Engineer: A methionine on one of the target's loops meets both the first helix and the tail of this 63-residue minibinder. What are the two proteins?

The target is an ASCH domain-containing protein from Alphaproteobacteria: MVAYSFTPRFEVPILEGRKTRTIRAIGRRRHARPGEELQLYVGMQTSACRLLARRSCSSVVPVRLVFGTAGLAELFEVDGAPIAPAAMEAFARADGFEDTGDMARFWFATHAKRGTAVVDFAGLMVSWA

The starting binder is: QRYYFTDSEFEIFFDIFRDDEEAGNALKRLYELYQAGESESEEAKRLYRRIKRHLRENFPDEA

This is the structural model for those sequences.
């Protein structure tokens, strides 16, 4: 079993089944494997920590996200292959965002270094749908 | 300002940290201090802050 924590805005997308995966940095802790139980929490680092759902991991693949100047989604790679530009909006919504612009604002706020105009993120996409 | 975990939080964190020896041992020691009535001791407060830092570093609230 592996736990993942979310900001409160993703609670409804998760519970409604719109959000079917999470994209995380490769770090010190282990990520889930296919067939493993996922525990999805809100606010694990706060006293408001609560379990949203238990899901079964369906896949874990490498992902690369590039957001350019003005917050435009320039490239999404899944398992080493770029997705079509026409599929980027659906990709953002399946990650619980309203659109690619919303996703870009979130990714810049959480992953951009001071003074950079581009986010180029590499990590894992852990899916449960 | 709260400096303690509830019993429910202990249960959650014991489950989450079962593959993390250092965090698991810190949590176990903190629980032992609580069982001994020492939840307000300096050791208990240090362990509480260490576990909170570990949660921020390894279980951040993300998308």
């Amino acid at each position: 079993m592996v736990a993942y924590s979310f900001t409160p805005r993703f609670e409804v997308p998760i519970l409604e089944g719109r959000k079917t995966r999470t994209i995380r940095a490769i770090g010190r802790r282990r990520h889930a494997r296919p067939g493993e139980e996922l525990q999805l929490y809100v606010g694990m680092q706060t006293s408001a920590c609560r379990l949203l759902a238990r899901r079964s991991c369906s896949s874990v693949v490498p992902v690369r996200l590039v957001f350019g100047t003005a917050g435009l989604a320039e490239l999404f790679e899944v398992d080493g292959a770029p997705i079509a530009p026409a599929a980027m909006e659906a990709f953002a919504r399946a990650d619980g965002f309203e659109d690619t612009g919303d996703m870009a604002r979130f990714w810049f706020a959480t992953h951009a270094k001071r003074g950079t105009a581009v986010v180029d993120f590499a990590g894992l996409m852990v899916s449960w749908a | 300002q709260r400096y303690y975990f509830t019993d429910s939080e202990f249960e959650i964190f014991f489950d989450i940290f079962r593959d993390d020896e250092e965090a698991g041992n810190a949590l176990k020691r903190l629980y032992e201090l609580y069982q001994a009535g020492e939840s307000e001791s300096e050791e208990a407060k240090r362990l509480y802050r260490r576990i909170k830092r570990h949660l921020r570093e390894n279980f951040p609230d993300e998308a």

Analyst: That methionine is target Met44. With target Ala3 and Tyr41, it forms the surface under binder Ile16. The binder's tail runs along target Ser5 and Thr7 and ends among aromatic rings. All structures and binding outcomes here are computed from modelled complexes, not measured. Each candidate mutates the template, meaning the best binder so far.

Engineer: What do Phe13Val, Ile16Asp and Asp61Met do to complex formation?

Analyst: They are predicted to disfavour it, and no reliable pose emerges. Asp16 brings charge to a hydrophobic patch, Met61 cannot replace aspartate's hydrogen bonds to target Ser5 and Gly43, and Val13 shrinks a marginal contact. Any could contribute.

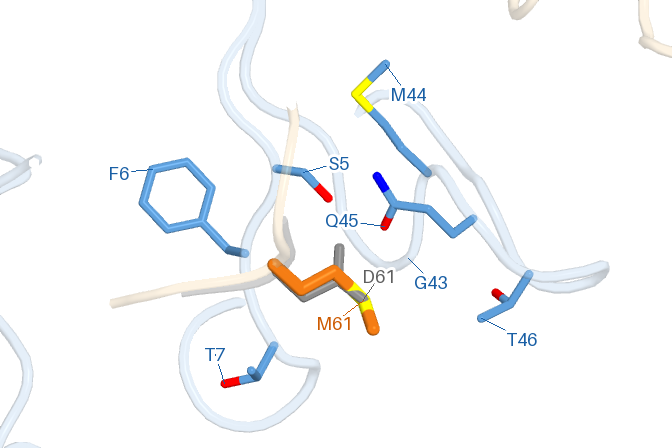
Asp61Met near target Ser5, Thr7 and Gly43, with the old side chain gray, the new one orange and target residues blue. Each close-up shows one of several predicted models, with close polar atoms joined by dashes; some don't hold up in repeat predictions, and the text doesn't count them.

Engineer: How does Glu62Asp affect the bound state?

Analyst: The modelled bound state is stabilised. The backbone still pairs with target Ser5 and Thr7, while the shorter side chain gains a hydrogen bond to target His111, which may help. This becomes the template.

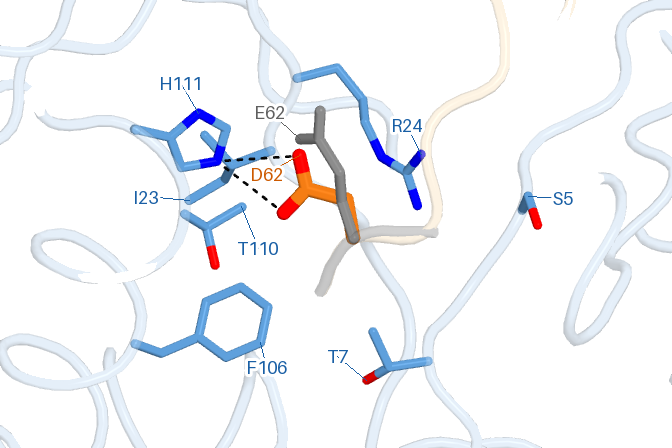
Glu62Asp among target Ser5, Thr7, Arg24 and His111.

Engineer: Do Asp19Glu and Ala63Leu do anything to binding?

Analyst: Yes, predicted binding is much weaker, with no dependable placement. Binder Asp19 only grazes the target, whereas Ala63 nestles against target Phe10, Phe97, Phe106 and Trp107. Leucine may fit that pocket poorly.

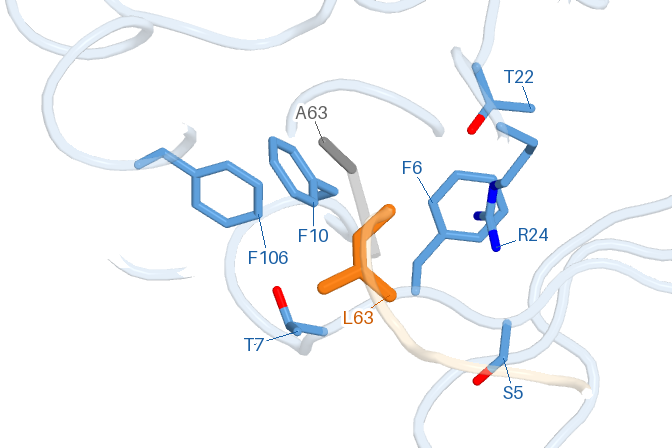
Ala63Leu near target Phe10, Thr22 and Phe106.

Engineer: What is the outlook for Asn58Arg?

Analyst: Complex formation is predicted to suffer, and the pose becomes uncertain. Asn58 rests on target Arg29 and hydrogen-bonds to it through the backbone. With target Arg28 next door, another positive charge is plausibly repelled.

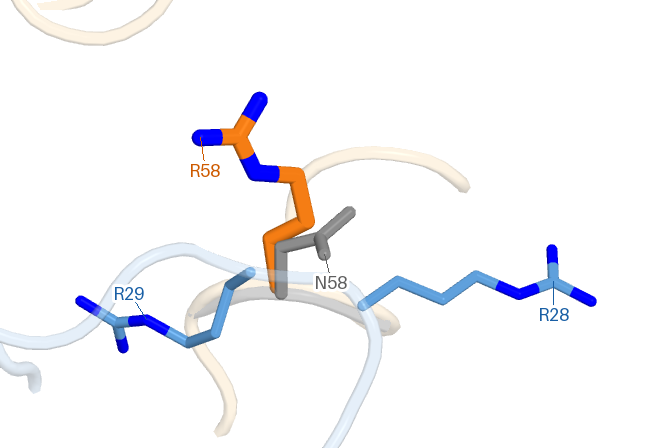
Asn58Arg beside target Arg28 and Arg29.

Engineer: How would you characterise Ala63Asn?

Analyst: The computed bound state is essentially unaltered. Asparagine keeps the aromatic contacts and adds hydrogen bonds to target Thr22 and the Ile23 backbone. Burying a polar amide may offset that gain. Alanine stays.

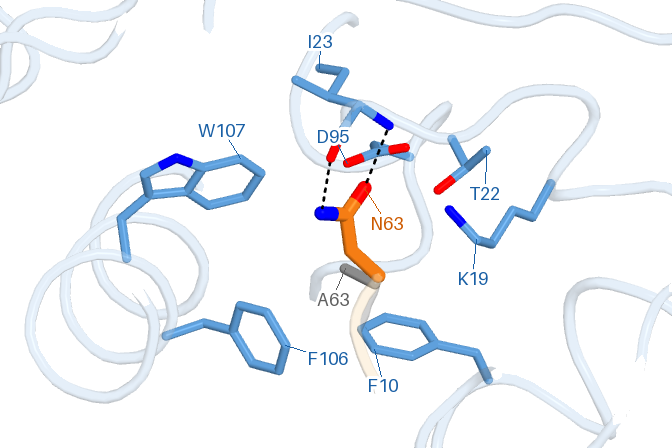
Ala63Asn among target Phe10, Thr22, Ile23 and Trp107.

Engineer: Does Ala63Pro change binding?

Analyst: Yes, it is expected to weaken it, and no convincing pose remains. Proline restricts the backbone, perhaps preventing this residue from reaching both the aromatic pocket and target Lys19.

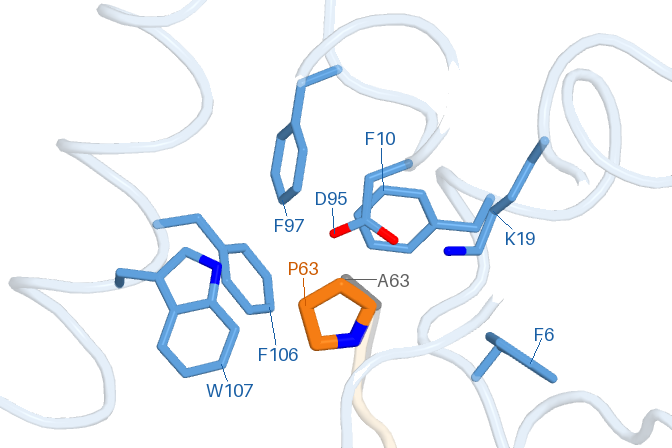
Ala63Pro near target Phe10, Lys19 and Phe106.

Engineer: What happens to complex formation with Asp62Val?

Analyst: It is predicted to be about the same. Valine loses the bond to target His111 but retains the backbone pairing and contact with target Arg24. That side-chain bond therefore seems dispensable, and cannot fully explain aspartate's earlier advantage. Aspartate remains.

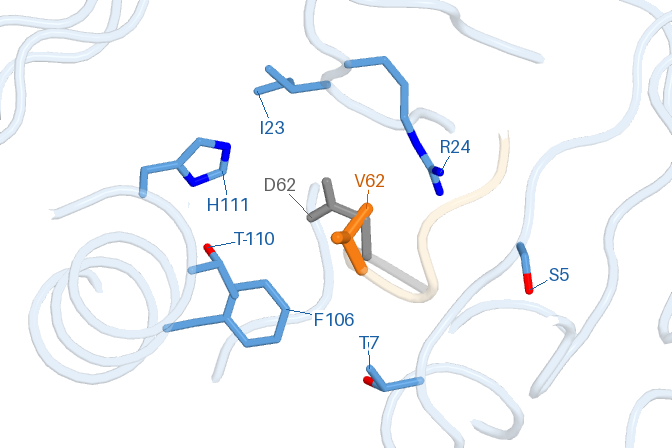
Asp62Val near target Ser5, Arg24 and His111.

Engineer: How does the bound state respond to Ile12Gly, Ile16Trp and Asn58Trp?

Analyst: It is destabilised in the model. Gly12 gives up packing on target Tyr41 and may loosen the helix. Trp16 loses target Ala3, while Trp58 keeps the contacts with target Arg29. The first helix is the likelier problem.

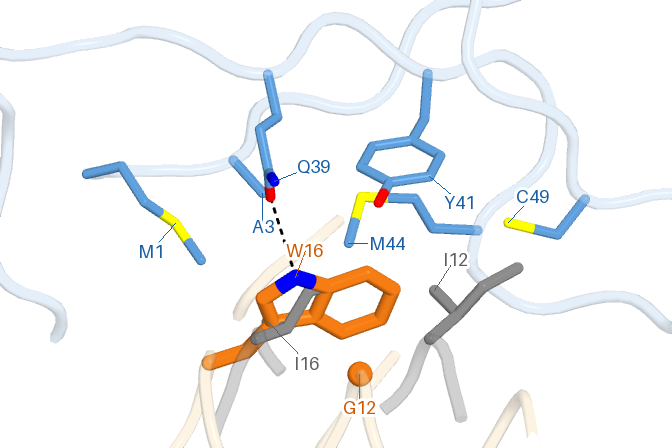
Ile16Trp and Ile12Gly facing target Ala3, Tyr41 and Met44.

Engineer: Do Arg56Asp and Ala63Leu matter for binding?

Analyst: Yes, predicted binding falls sharply, leaving no trustworthy pose. Binder Arg56 only brushes target Gln45. Leucine in the aromatic pocket now appears in two large losses, making it the suspect, though it is never tested alone.

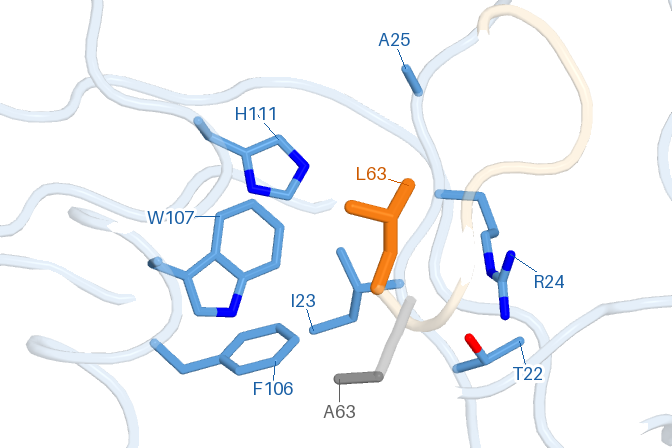
Ala63Leu near target Ile23, Phe106 and Trp107.

Engineer: What do you expect from Glu9Val, Arg56Leu and Asp61Asn?

Analyst: Little change in predicted complex formation. Val9 and Leu56 turn glancing contacts into packing on target Ser47 and Gln45. Asn61 keeps the bond to target Ser5 and adds one to Gln45, but binder Asp15 and Lys52 lose hydrogen bonds. The template stands.

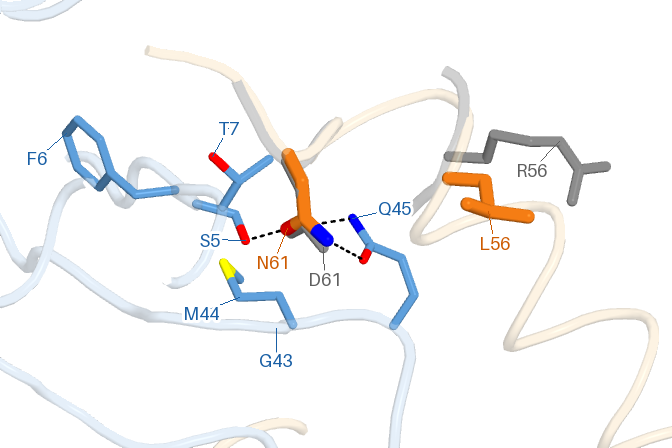
Asp61Asn and Arg56Leu near target Ser5, Thr7 and Gln45.

Engineer: What is the impact of Glu9Gln and Asp15Arg?

Analyst: The modelled bound state is greatly stabilised. Gln9, whose predecessor hardly reaches the target, hydrogen-bonds to the target Thr46 backbone and packs on Ser47. Position 15 trades a bond to target Gln39 for one to Tyr41, despite target Arg54's like charge nearby. Both may anchor the helix, and they enter the template together.

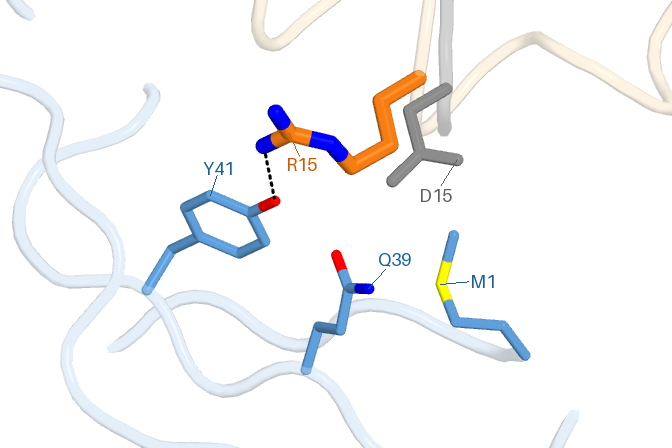
Asp15Arg near target Met1, Gln39 and Tyr41.

Engineer: Do Ile12Val and Pro60Lys affect binding?

Analyst: Yes, they are predicted to weaken it greatly. Val12 still touches target Tyr41 and Cys49, and Lys60 adds contacts with target Thr110. However, binder Phe59 and Asp61 lose bonds to target Gln45. Perhaps proline's rigidity holds the tail in position.

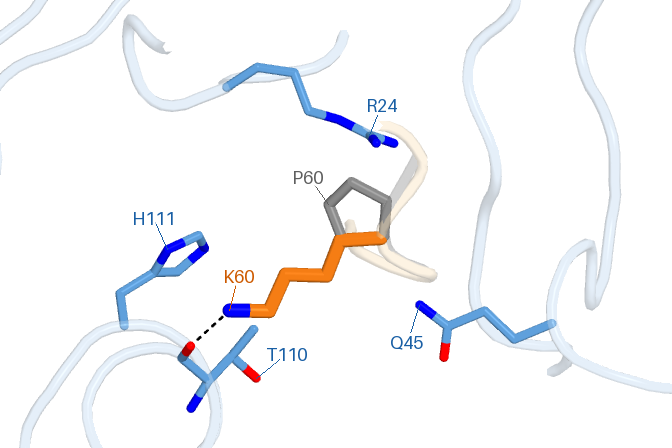
Pro60Lys near target Arg24, Gln45 and Thr110.

Engineer: How does complex formation fare with Gln9Thr and Ala63Asn?

Analyst: It is strongly disfavoured in the prediction. Thr9 bonds to the target Ser47 backbone instead of Thr46 and loses its packing. Asn63 makes the same contacts as when it was neutral alone, so suspicion falls on the shorter residue at 9, although the template has since changed.

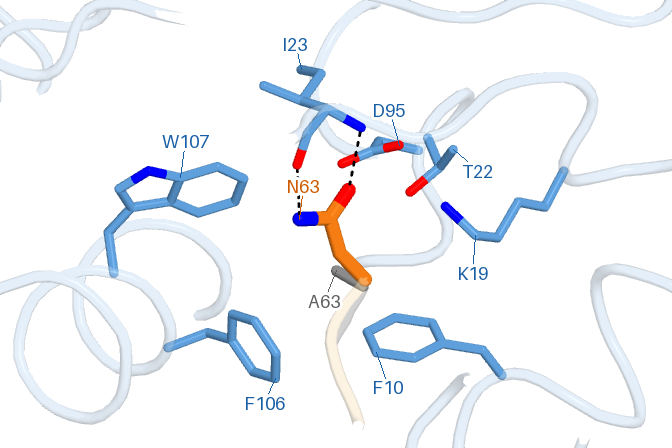
Ala63Asn beside target Lys19, Thr22 and Phe106.

Engineer: What does Phe13Tyr do to the bound state?

Analyst: Its computed stability hardly moves. Tyrosine turns a light touch on target Met44 into packing and a hydrogen bond to its backbone. Binder Leu55, Phe59 and Asp61 lose bonds to target Gln45, possibly cancelling the benefit. Phenylalanine stays.

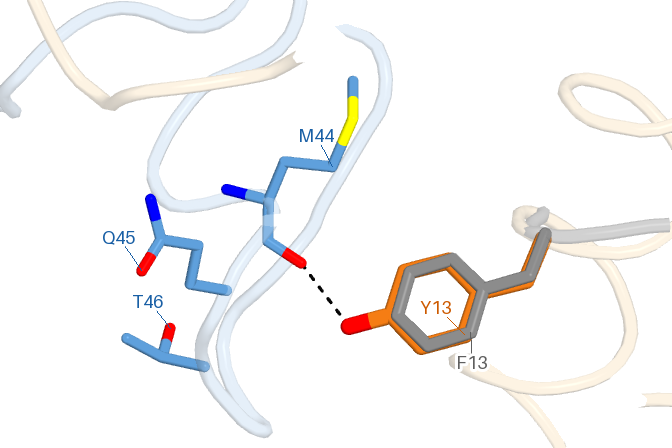
Phe13Tyr beside target Met44, Gln45 and Thr46.

Engineer: Do Arg56Glu and Asp62Phe make a difference?

Analyst: Not really, they are predicted to be neutral. Position 56 remains peripheral. Phe62 keeps the backbone pairing and replaces the bond to target His111 with packing on it and on Phe106, Trp107 and Thr110. Neither is adopted.

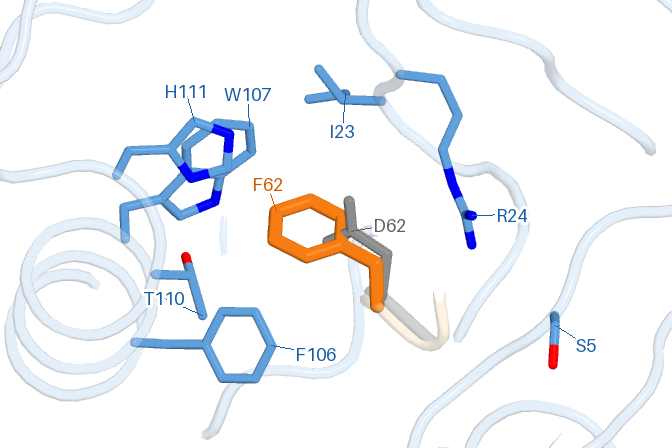
Asp62Phe among target Arg24, Phe106, Trp107 and His111.

Engineer: What is the forecast for Ile16Met, Asp61Glu and Asp62Thr?

Analyst: Complex formation is predicted to be far less favourable. Met16 loses target Tyr41, and Thr62 loses target His111. The longer Glu61 still bonds to target Ser5 but reaches the Gly43 backbone instead of Met44 and Gln45. Given the tolerance at 62, the other mutations look more suspect.

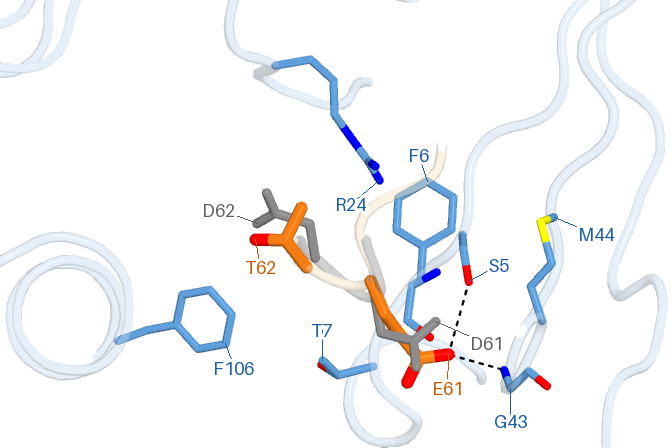
Asp61Glu and Asp62Thr near target Ser5, Thr7, Arg24 and Gly43.

Engineer: How would you describe the impact of Asp61Tyr?

Analyst: The modelled bound state is severely destabilised. The ring touches target Thr7 and Gln45, but aspartate's hydrogen bonds disappear. Binder Pro60 and Asp62 also lose backbone bonds to target Arg24 and Ser5, suggesting that bulk here displaces the tail.

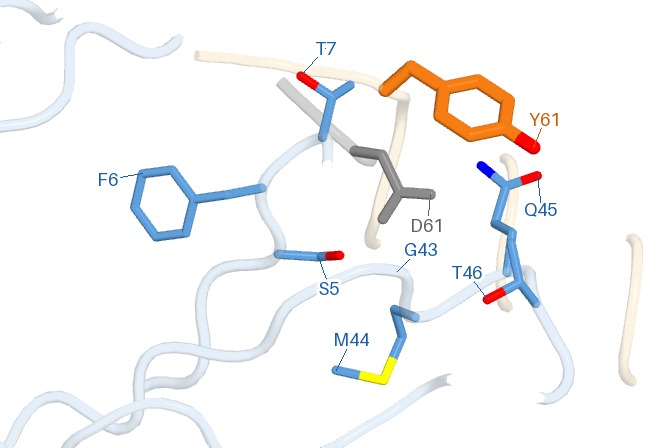
Asp61Tyr near target Ser5, Thr7 and Gln45.

Engineer: Do Ile16Val, Asn58Asp and Asp62Glu alter binding?

Analyst: Not appreciably, by prediction. Asp58 and Glu62 form salt bridges with target Arg28 and Arg24, but their bonds to target Arg29 and His111 go, and Val16 loses target Met44. The template is unchanged.

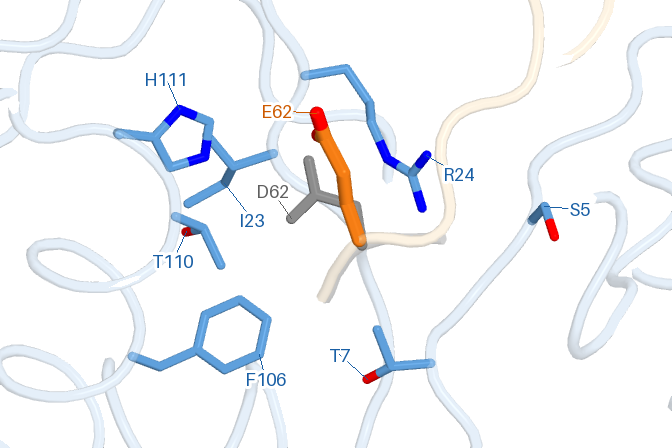
Asp62Glu near target Ser5, Arg24 and His111.

Engineer: What do Ser8Asn, Ile16Val and Arg18Gly mean for complex formation?

Analyst: It is predicted to be favoured. Asn8 hydrogen-bonds to the target Cys49 backbone, where serine has no lasting contact. Val16 keeps all of isoleucine's partners this time, and position 18 makes no stable contact before or after. The new bond is a plausible cause, but is not isolated. All three are carried forward.

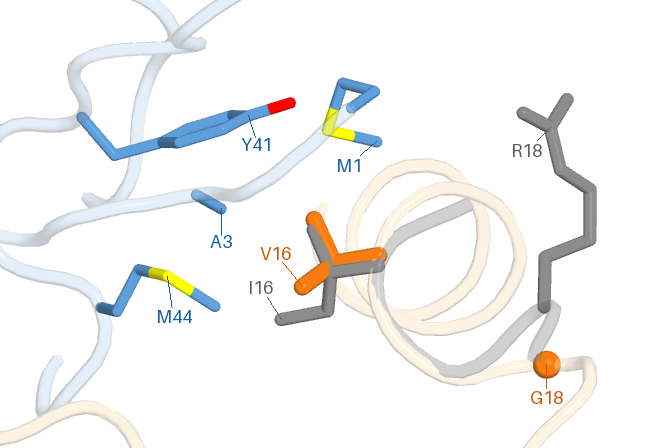
Ile16Val and Arg18Gly, with target Ala3, Tyr41 and Met44.

Engineer: Which design comes out best?

Analyst: That one, combining Ser8Asn, Glu9Gln, Asp15Arg, Ile16Val, Arg18Gly and Glu62Asp. It is predicted to bind far better than the start, with a confidently modelled interface.

Its sequence is: QRYYFTDNQFEIFFRVFGDDEEAGNALKRLYELYQAGESESEEAKRLYRRIKRHLRENFPDDA

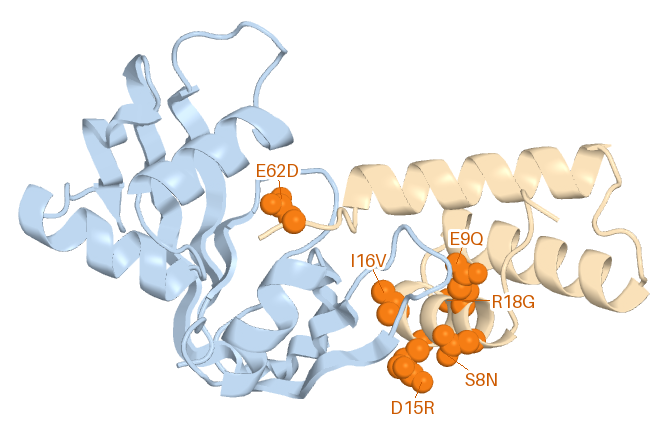
The final complex, with the target pale blue, the binder pale orange and side chains that differ from the start as orange spheres.

Engineer: So what does this target want from a binder?

Analyst: On the first helix, the predictions favour branched hydrophobic residues at 12 and 16, covering target Ala3, Tyr41, Met44 and Cys49. Around them they favour hydrogen-bonding side chains: Asn8 and Gln9 to the target's loop backbone, and Arg15 to its Tyr41. Those preferences come from combined mutations.

In the tail, they favour keeping Phe59 against target Met44, Pro60, and a short polar residue at 61, aspartate or possibly asparagine. Position 62 accepts varied side chains while its backbone pairs with target Ser5 and Thr7. Alanine suffices in the aromatic pocket at 63, with asparagine tolerated alone. They argue against arginine at 58, larger residues at 61, and proline or probably leucine at 63.